# Editing a minibinder against a Bacteroidota phosphoglycolate phosphatase

The starting design is a 65-residue minibinder that rests its first and third helices against the target, a phosphoglycolate phosphatase from Bacteroidota. None of these binders has been made or assayed, and all structures and binding effects are computed.

Target sequence: MSQQYKHIIWDWNGTLLDDKWLCIESINSLLKDRNLPLIDEDKYQEIFTFPVKDYYARAGFDFTLEPFEVPAMQFIALYDRKKHLCFLQAQAMNVISQLHARGCRQYLLSASETGILTWMAEFHGIRKYFSKIKGLDNHYAHGKVEHGIELLSQINSEPGSVVMIGDTCHDEEVAFQMGIPCILFTGGHYPAQRLKSCSSLLIDGLSDLIQEDQD

Starting binder: MSREYDILEIFEEFLERVSNKDFTKEEYLEAFEEFLKEKGFEDSPEFKYFRAAFIEFLFLIFVNQ

Structure prediction before any mutation:
């Protein structure tokens, strides 16, 4: 990784947490209940998009029959019950620990609720590597961009020393609005083919972040 | 009870209760907190847990549309 980055802002879902299988399992449970065709990983990676309501429509949900709020609520409940069964992405623990040992400061920025996100970091034994954890809270009614800007003000670092790591073009848009560079991991929710339409650097493995010359 | 259906049952009952309300995000959260208290969760670990998951739901429908 570039030696200029002293501060690493990590996305959670799909980036550090290997949760794609659970997202697919959860949506398939809802599709089955509605007698709709199930999706596999290839179909998921083809149709997953923001805003999420469009993804549901592409999967076959009919919002003339029920409001989006119904399957959205059901998905949140199903995902939440099993999220602790997800592993971290391959090499995530190794990468986080080595960046910490090299003196990098690390942060979580997620659309997950802050208490849930903190609990998940503790559950996976990685809480100690993060200087700050920023998720959703009830006081601001704000999204990931607003919390990311707040996080940047708290980092108080030189321009160009901060980078965001994500797995979707949405994460690149968040980083752009924060005024920082983004690196996109291809092992998450968006496949490499879709990420090529973004202008960020792509990495196929999180260990690419710690590769160095042998001196 | 550590069954997989507790949070789904809570959410479905609440949404049925407020199905015709035109609430802001803050009003939905406030109503959900009141609902949890009426169900007897006020001083339990479940209150914090259900509330956190509901915040993620509100984000999904109000912020990331």
């Amino acid at each position: 990784m570039s030696q200029q980055y002293k501060h690493i802002i990590w996305d959670w879902n799909g980036t550090l947490l290997d949760d794609k299988w659970l997202c697919i399992e959860s949506i398939n449970s809802l599709l089955k209940d509605r007698n709709l065709p199930l999706i596999d990983e290839d179909k998921y990676q083809e149709i997953f998009t923001f805003p999420v309501k469009d993804y549901y429509a592409r999967a076959g949900f009919d919002f003339t029959l029920e409001p989006f709020e119904v399957p959205a609520m059901q998905f949140i409940a199903l995902y939440d019950r099993k999220k602790h069964l997800c592993f971290l992405q391959a090499q995530a623990m190794n990468v986080i620990s080595q960046l910490h040992a090299r003196g990098c400061r690390q942060y979580l920025l997620s659309a997950s609720e802050t208490g849930i996100l903190t609990w998940m970091a503790e559950f996976h034994g990685i809480r100690k590597y993060f200087s700050k954890i920023k998720g959703l809270d009830n006081h601001y009614a704000h999204g990931k961009v607003e919390h990311g800007i707040e996080l940047l003000s708290q980092i108080n670092s030189e321009p160009g020393s901060v980078v965001m790591i994500g797995d979707t073009c949405h994460d690149e848009e968040v980083a752009f609005q924060m005024g920082i560079p983004c690196i996109l991991f291809t092992g998450g929710h968006y496949p490499a083919q879709r990420l090529k339409s973004c202008s960020s650097l792509l990495i196929d493995g999180l260990s690419d972040l710690i590769q160095e010359d042998q001196d | 009870m550590s069954r997989e259906y507790d949070i789904l049952e809570i959410f479905e009952e609440f949404l049925e209760r407020v199905s015709n309300k035109d609430f802001t995000k803050e009003e939905y959260l406030e109503a959900f907190e009141e609902f949890l208290k009426e169900k007897g969760f006020e001083d339990s670990p479940e209150f914090k847990y259900f509330r956190a998951a509901f915040i993620e739901f509100l984000f999904l429908i109000f912020v990331n549309q």

On the binder's helix 1, Ile7, Leu8, Phe11 and Leu15 lie along the target helix bearing Met73, Gln74 and Ala77. From helix 3, Phe57, Leu60 and Ile61 meet that same helix, and Tyr49 hydrogen-bonds to its Asp80. The binder's Ala52, Ile55, Glu56 and Phe59 face a neighboring, largely loop-built surface around the target's Glu113 and Leu136.

Each trial edits the parent, meaning the best binder so far, and is compared with it.

## Trial 1: Phe11→Leu

In helix 1, Phe11 lies against the target's Met73 and Ala77. Swapping it for leucine is predicted to be harmless but brings no gain, so the parent stays. Leu11 keeps Met73 and loses Ala77, while the binder's Phe57 picks up the target's Ile76. An aromatic ring appears unnecessary at position 11.

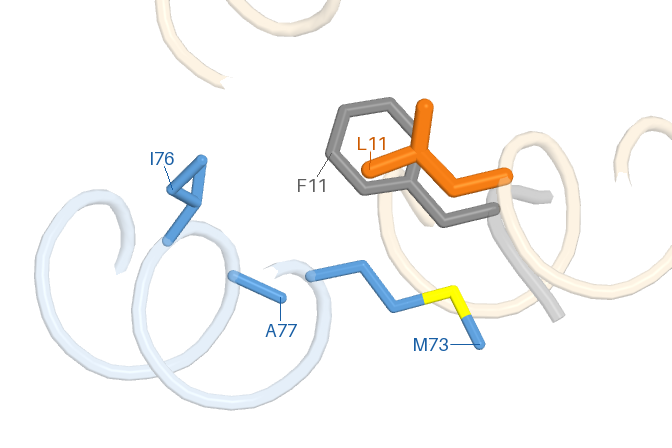
Phe11→Leu beside Met73, Ile76 and Ala77, with the old side chain in gray, the new one in orange and target residues in blue. Each close-up shows one of several predicted models, with close polar atoms joined by dashes; only those that persist from model to model count as bonds in the text.

## Trial 2: Phe57→Leu/Asn64→Asp

Phe57 in helix 3 contacts the target's Glu69, Ala72 and Met73, and Asn64, in the C-terminal tail, grazes its Phe50, Pro51 and Val52. The pair comes out ahead in the prediction and is carried forward.

Leu57 trades Glu69 for Ile76, while Asp64 has no lasting partner. The binder also loses a hydrogen bond from Glu12 to the target's Gln74 and a contact from Ile61 to its Phe68. Leucine may fit the nonpolar patch more snugly, but neither edit is tried alone.

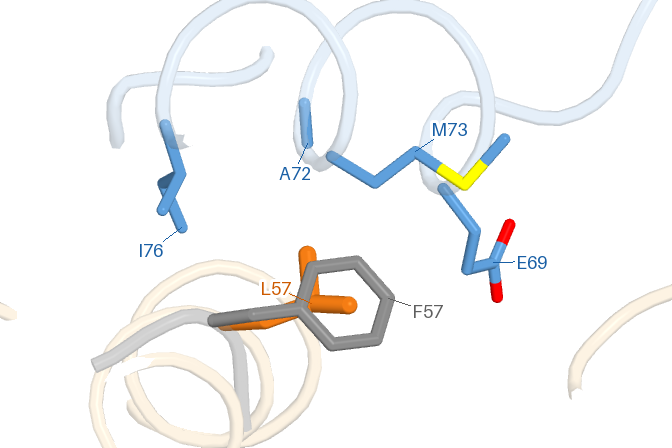
Phe57→Leu with the target's Glu69, Ala72, Met73 and Ile76.

## Trial 3: Phe11→Trp/Ile55→Phe/Leu57→Ile

Phe11 touches the target's Met73, Ile55 in helix 3 touches Glu113 and Leu136, and Leu57 covers Ala72, Met73 and Ile76. The combination is computed to be strongly unfavorable and is dropped. The binder can no longer be placed reliably. Two larger rings and a branch next to the backbone may crowd the interface, though no single edit can be blamed.

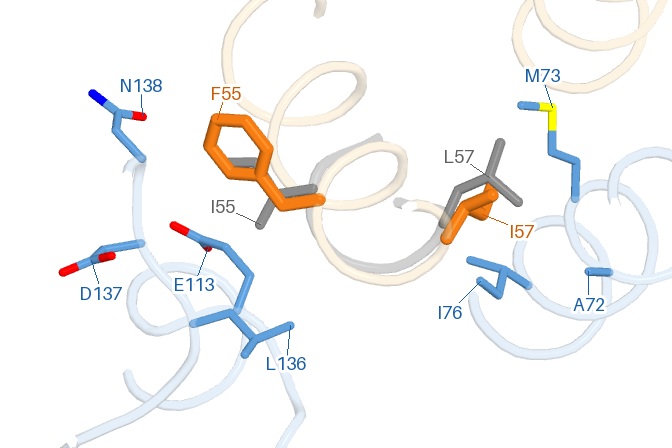
Ile55→Phe and Leu57→Ile near the target's Ala72, Met73, Ile76, Glu113 and Leu136.

## Trial 4: Glu12→Asp

Glu12, in helix 1, now rests on the target's Met73. Shortening it by one carbon is predicted to be harmful, and glutamate stays. Asp12 still touches Met73, and the binder's Phe59 gains the target's Gly143, so the contacts do not explain the loss. Aspartate's weaker tendency to form helices could contribute.

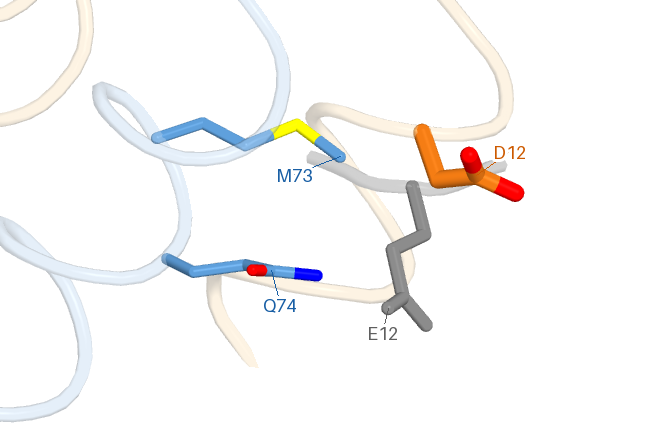
Glu12→Asp next to the target's Met73 and Gln74.

## Trial 5: Ile55→Tyr

Ile55 sits against the target's Glu113 and Leu136. Tyrosine here comes out far behind in the prediction and is not kept.

Tyr55 leaves Glu113, contacts Leu136, Asp137 and Asn138, and hydrogen-bonds to the backbone of Asp137 and Tyr140. Extra hydrogen bonds do not guarantee a better design, since they replace bonds to water. The ring may simply be too bulky for this site, which would also fit the trial containing Phe55.

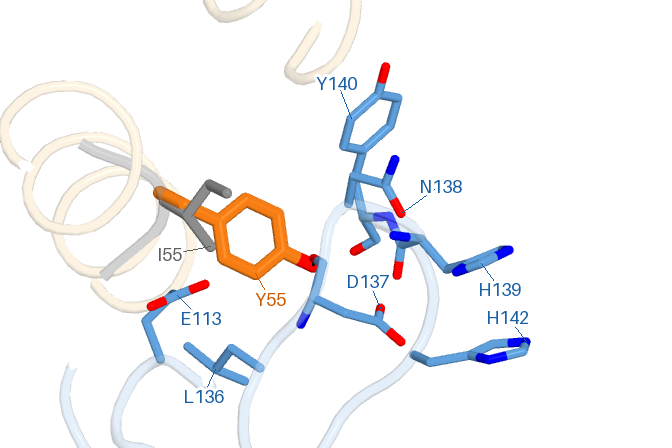
Ile55→Tyr with the target's Glu113 and its loop around Leu136, Asp137, Asn138 and Tyr140.

## Trial 6: Ala52→Tyr/Ile55→Tyr/Leu57→Tyr

All three positions lie in helix 3. Ala52 meets the target's Glu113 and Ile116, Ile55 meets Glu113 and Leu136, and Leu57 meets Ala72, Met73 and Ile76. The set is predicted to be very harmful and is discarded, with no dependable binding arrangement emerging. Tyr55 alone already carries a large predicted cost, so little can be learned about the other two tyrosines.

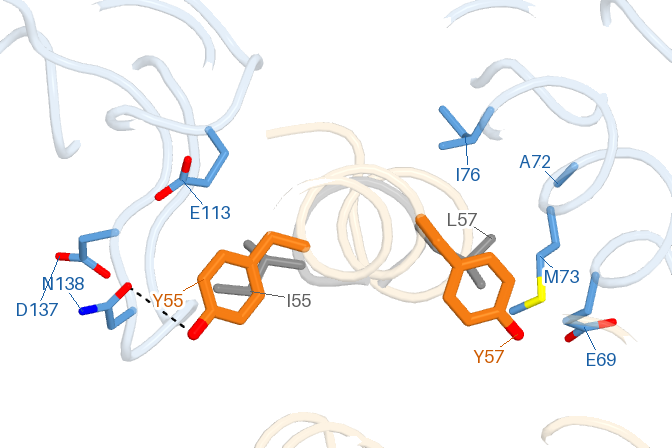
Leu57→Tyr and Ile55→Tyr near the target's Ala72, Met73, Ile76, Glu113 and Asp137.

## Trial 7: Ala52→Gly

The methyl group of Ala52 touches the target's Glu113 and Ile116. Removing it is computed to be neutral, and the parent is unchanged. Gly52 only brushes those residues, but the binder's Ile55 gains the target's Asp137, and Asp64 reaches its Pro51 and the backbone of its Val52. Either the methyl contributes little or these adjustments offset its loss.

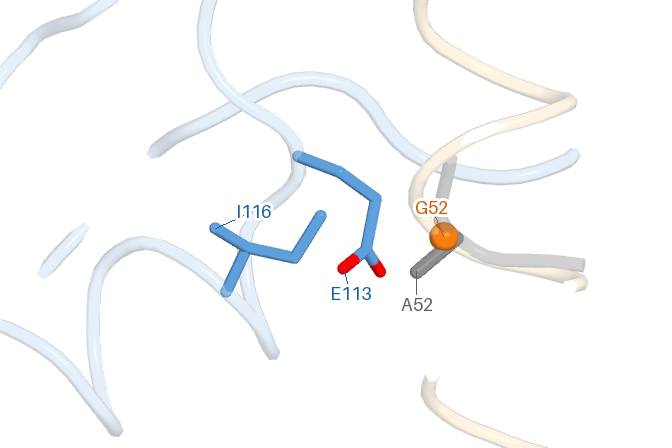
Ala52→Gly opposite the target's Glu113 and Ile116.

## Trial 8: Ala53→Gly/Glu56→Arg/Phe59→Thr

Along helix 3, Ala53 lightly touches the target's Ile76 and Ile116. Glu56 lies on Ser112 and Glu113 and hydrogen-bonds to the Glu113 backbone, while Phe59 contacts Ala111 and Leu136. The prediction puts this variant far behind, so it is set aside.

Gly53 only grazes Ile76, Arg56 turns to Ile76 and loses the hydrogen bond, and Thr59 retains just Leu136. The likely cost is a loosened hold on the target's Ala111–Glu113 loop, though the three effects cannot be separated.

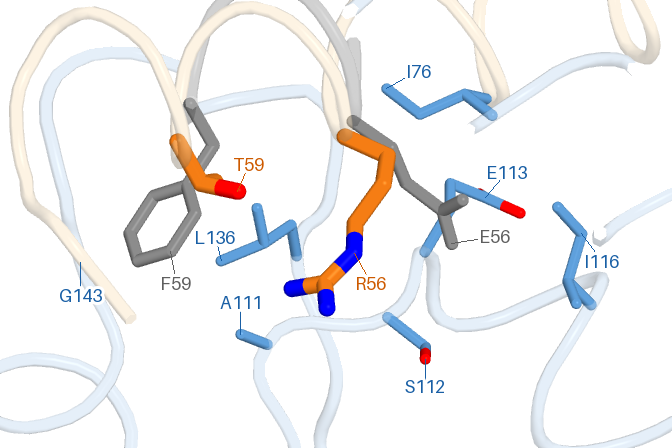
Glu56→Arg and Phe59→Thr among the target's Ile76, Ala111, Ser112, Glu113 and Leu136.

## Trial 9: Glu56→Lys/Leu60→Lys

Glu56 holds the target's Ser112 and Glu113, and Leu60, one turn along, nestles among its Val52, Phe68 and Ile76. Two lysines are computed to be highly unfavorable and are rejected. The complex has no trustworthy predicted geometry. Lysine cannot accept a hydrogen bond as glutamate does, and at position 60 it would put a charge among nonpolar groups, so either edit could be responsible.

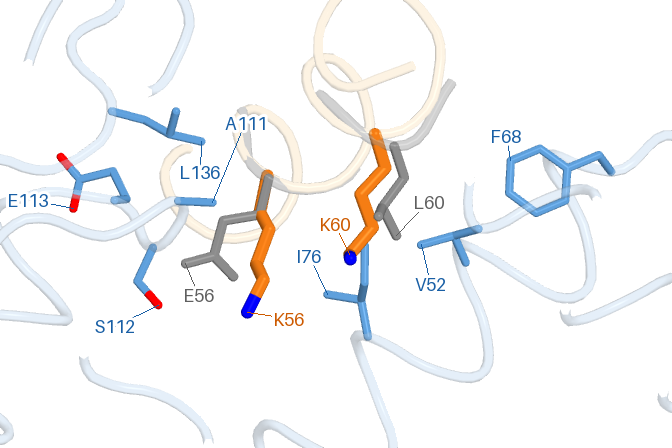
Glu56→Lys and Leu60→Lys with the target's Val52, Phe68, Ile76, Ser112 and Glu113.

## Trial 10: Leu29→Lys/Ile55→Val/Leu60→Met

Leu29, in helix 2, touches the target's Tyr140. Ile55 contacts Glu113 and Leu136, and Leu60 contacts the target's Val52, Phe68 and Ile76. These edits come out behind in the prediction and go no further.

Lys29 shifts to Asn138, and Val55 keeps both partners. Met60 touches Ala72 and Ile76 but leaves Val52 and Phe68, although the binder's Asp64 gains a hydrogen bond to the Val52 backbone. Lost nonpolar packing at position 29 or 60 is a plausible cause.

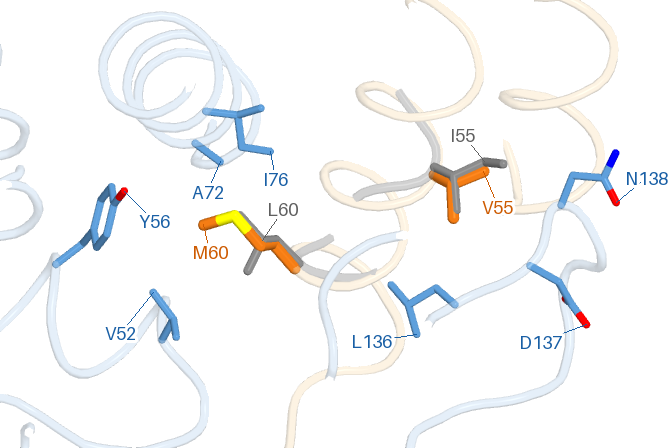
Leu60→Met and Ile55→Val near the target's Val52, Ala72, Ile76 and Leu136.

## Trial 11: Arg3→His/Glu12→Lys/Leu57→His

Arg3, near the N-terminus, has no regular contact with the target. Glu12 touches the target's Met73, and Leu57 covers Ala72, Met73 and Ile76. Together the edits are predicted to be severely harmful, and the parent stands. No convincing placement of the binder results. A polar histidine on a nonpolar patch is one suspect, and the charge reversal at position 12 is another.

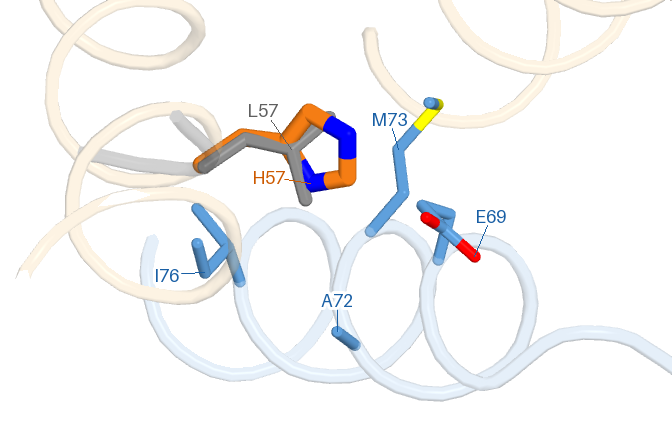
Leu57→His facing the target's Glu69, Ala72, Met73 and Ile76.

## Trial 12: Glu26→Asp

Glu26 reaches from helix 2 to the target's Tyr140. Aspartate makes no clear difference in the prediction and is not adopted in this trial. The shorter side chain loses steady contact with the target, while the binder's Asp64 picks up the target's Pro51. The contact between Glu26 and Tyr140 seems dispensable.

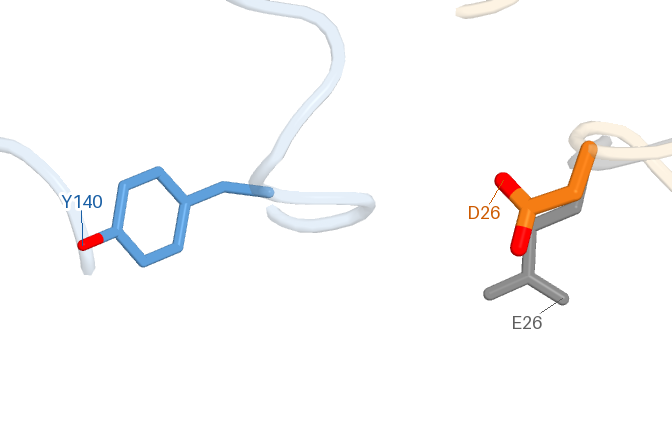
Glu26→Asp beside the target's Tyr140.

## Trial 13: Gln65→Ile

The binder's last residue, Gln65, lies on the target's Phe50, Pro51 and Val52, and its backbone hydrogen-bonds to His170. Isoleucine is predicted to be harmless, with no advantage, so glutamine remains. Ile65 merely rests against His170. Chain ends are often mobile, which may be why losing the other contacts matters so little.

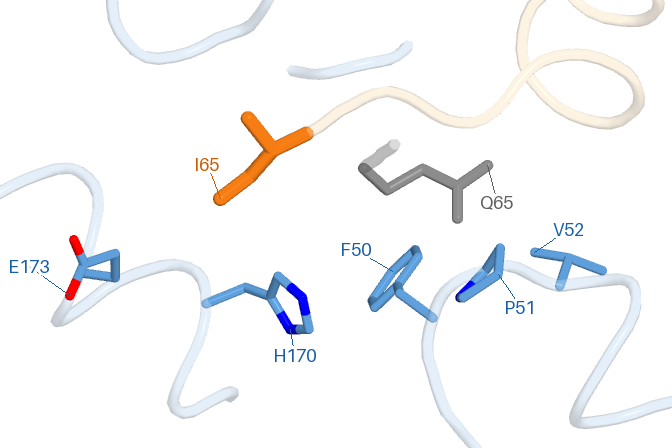
Gln65→Ile with the target's Phe50, Pro51, Val52 and His170.

## Trial 14: Leu15→Met/Phe35→Met

Leu15 in helix 1 touches the target's Met73, whereas Phe35 in helix 2 makes no consistent contact across the interface. The pair comes out level in the prediction and is not retained. Met15 still meets Met73, and Met35 stays clear of the target. Position 15 appears to accept either nonpolar side chain.

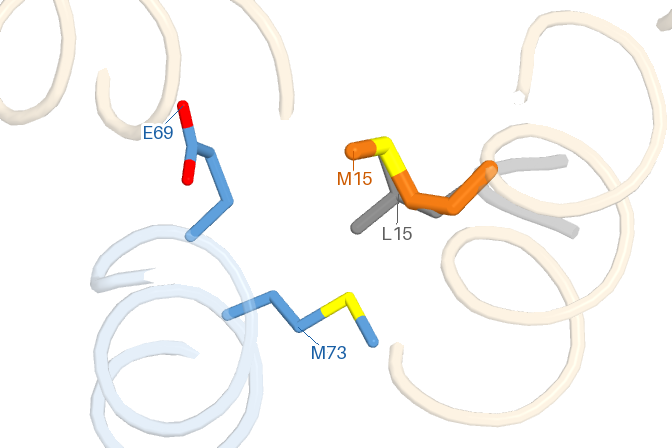
Leu15→Met near the target's Glu69 and Met73.

## Trial 15: Phe11→Met/Lys25→Phe/Glu26→Asp

Phe11 rests on the target's Met73. In helix 2, Lys25 skims the target's Tyr140 and Ala141, and Glu26 contacts Tyr140. This set is computed to be favorable and becomes the parent.

Met11 keeps Met73, Phe25 settles on Ala141, and Asp26 only brushes that loop. The binder's Asp64 gains the target's Pro51 and a hydrogen bond to the backbone of its Val52, while Leu60 loses Ile76. Because Glu26→Asp alone was neutral, the gain may come from Phe25 covering the loop, from the flexible Met11, or from the combination.

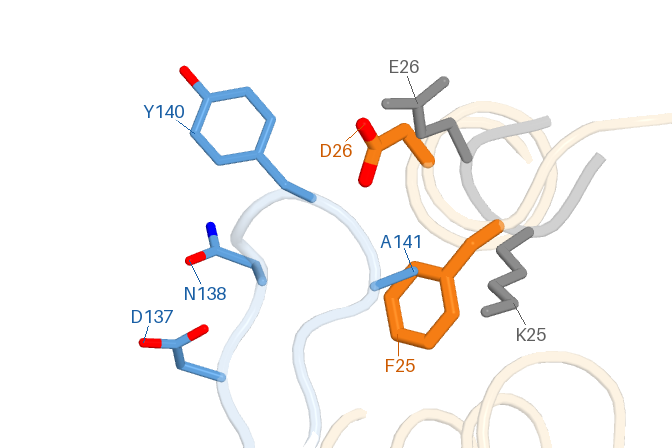
Lys25→Phe and Glu26→Asp along the target's Asp137, Asn138, Tyr140 and Ala141.

## Trial 16: Leu8→Trp

Leu8, early in helix 1, contacts the target's Met73 and Gln74. Tryptophan is predicted to be helpful and is carried forward.

Trp8 keeps both partners and adds Leu30, Ala77 and Leu78, although the binder's Val63 loses the target's Ala141. This edit is made alone, so the credit is its own. The broad indole ring probably covers a nonpolar surface spanning two target helices that leucine was too small to fill.

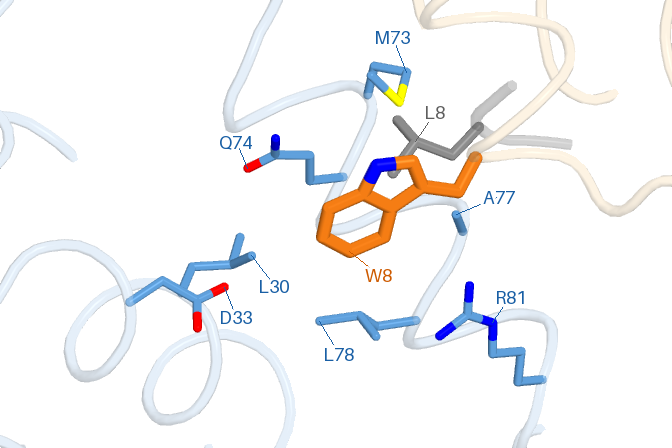
Leu8→Trp among the target's Leu30, Met73, Gln74, Ala77 and Leu78.

## Trial 17: Leu15→Met/Ala53→Tyr/Ile61→Leu

Leu15 touches the target's Met73. In helix 3, Ala53 makes only faint contact with Ile76 and Ile116, and Ile61 lies on Glu69. The variant comes out far behind in the prediction and is abandoned.

Met15 keeps Met73, and Leu61 adds Phe68. Tyr53 presses on Ile76, Asp80 and Ile116 and hydrogen-bonds to Asp80 and Lys83, but the binder's Trp8 loses Leu30 and Met73. Met15 was tolerated earlier, so one possibility is that Tyr53 acts as a wedge and unseats helix 1, though Leu61 cannot be excluded.

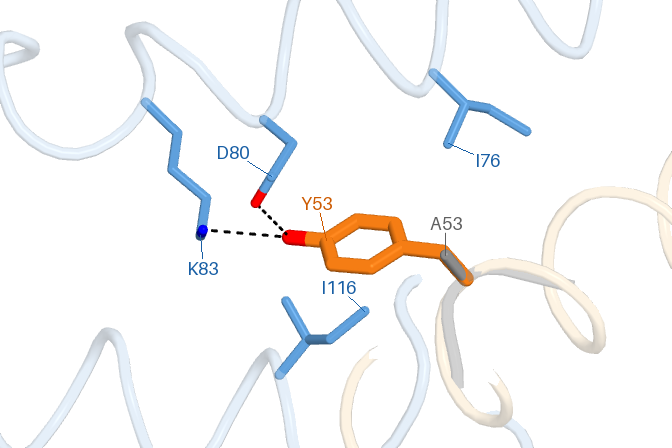
Ala53→Tyr with the target's Ile76, Asp80, Lys83 and Ile116.

## The final design

The best design is the one from trial 16, carrying Leu8→Trp/Phe11→Met/Lys25→Phe/Glu26→Asp/Phe57→Leu/Asn64→Asp. It comes out far ahead of the start in the prediction, and its interface is modelled with confidence.

Final binder: MSREYDIWEIMEEFLERVSNKDFTFDEYLEAFEEFLKEKGFEDSPEFKYFRAAFIELLFLIFVDQ

In this model, the binder's Asp6 forms a salt bridge with the target's Arg81, and Phe25 and Leu29 rest on the target's Tyr140 and Asn138, respectively.

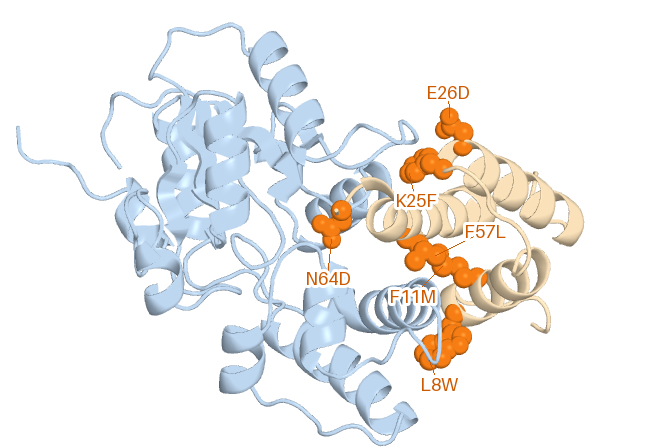
The whole final complex, with the target in pale blue, the binder in pale orange and the side chains that differ from the start as orange spheres.

## What this target wants from a binder

The predictions favor nonpolar coverage of the target's helix around Ala72, Met73, Ile76 and Ala77. The clearest single gain is tryptophan at binder position 8, reaching out to the target's Leu30 and Leu78. Positions 11 and 15 accept several nonpolar side chains, and glutamate is preferred to aspartate at 12. Leu57 and Phe25 both belong to favorable sets, though neither is isolated.

On helix 3, the predictions favor keeping small residues at 52 and 53, isoleucine at 55, and Phe59 and Leu60 for nonpolar packing. The best design also keeps Glu56 bonded to the backbone of the target's Glu113, and Tyr49 bonded to its Asp80. Positions 26 and 65 appear tolerant.

The predictions argue most directly against tyrosine at 55. With less certainty, since the edits came in groups, they also disfavor a large ring at 53, positive charge at 56 or 60, and polar side chains at 57 or 59. On this helix, fitting the available space appears to matter more than adding hydrogen bonds.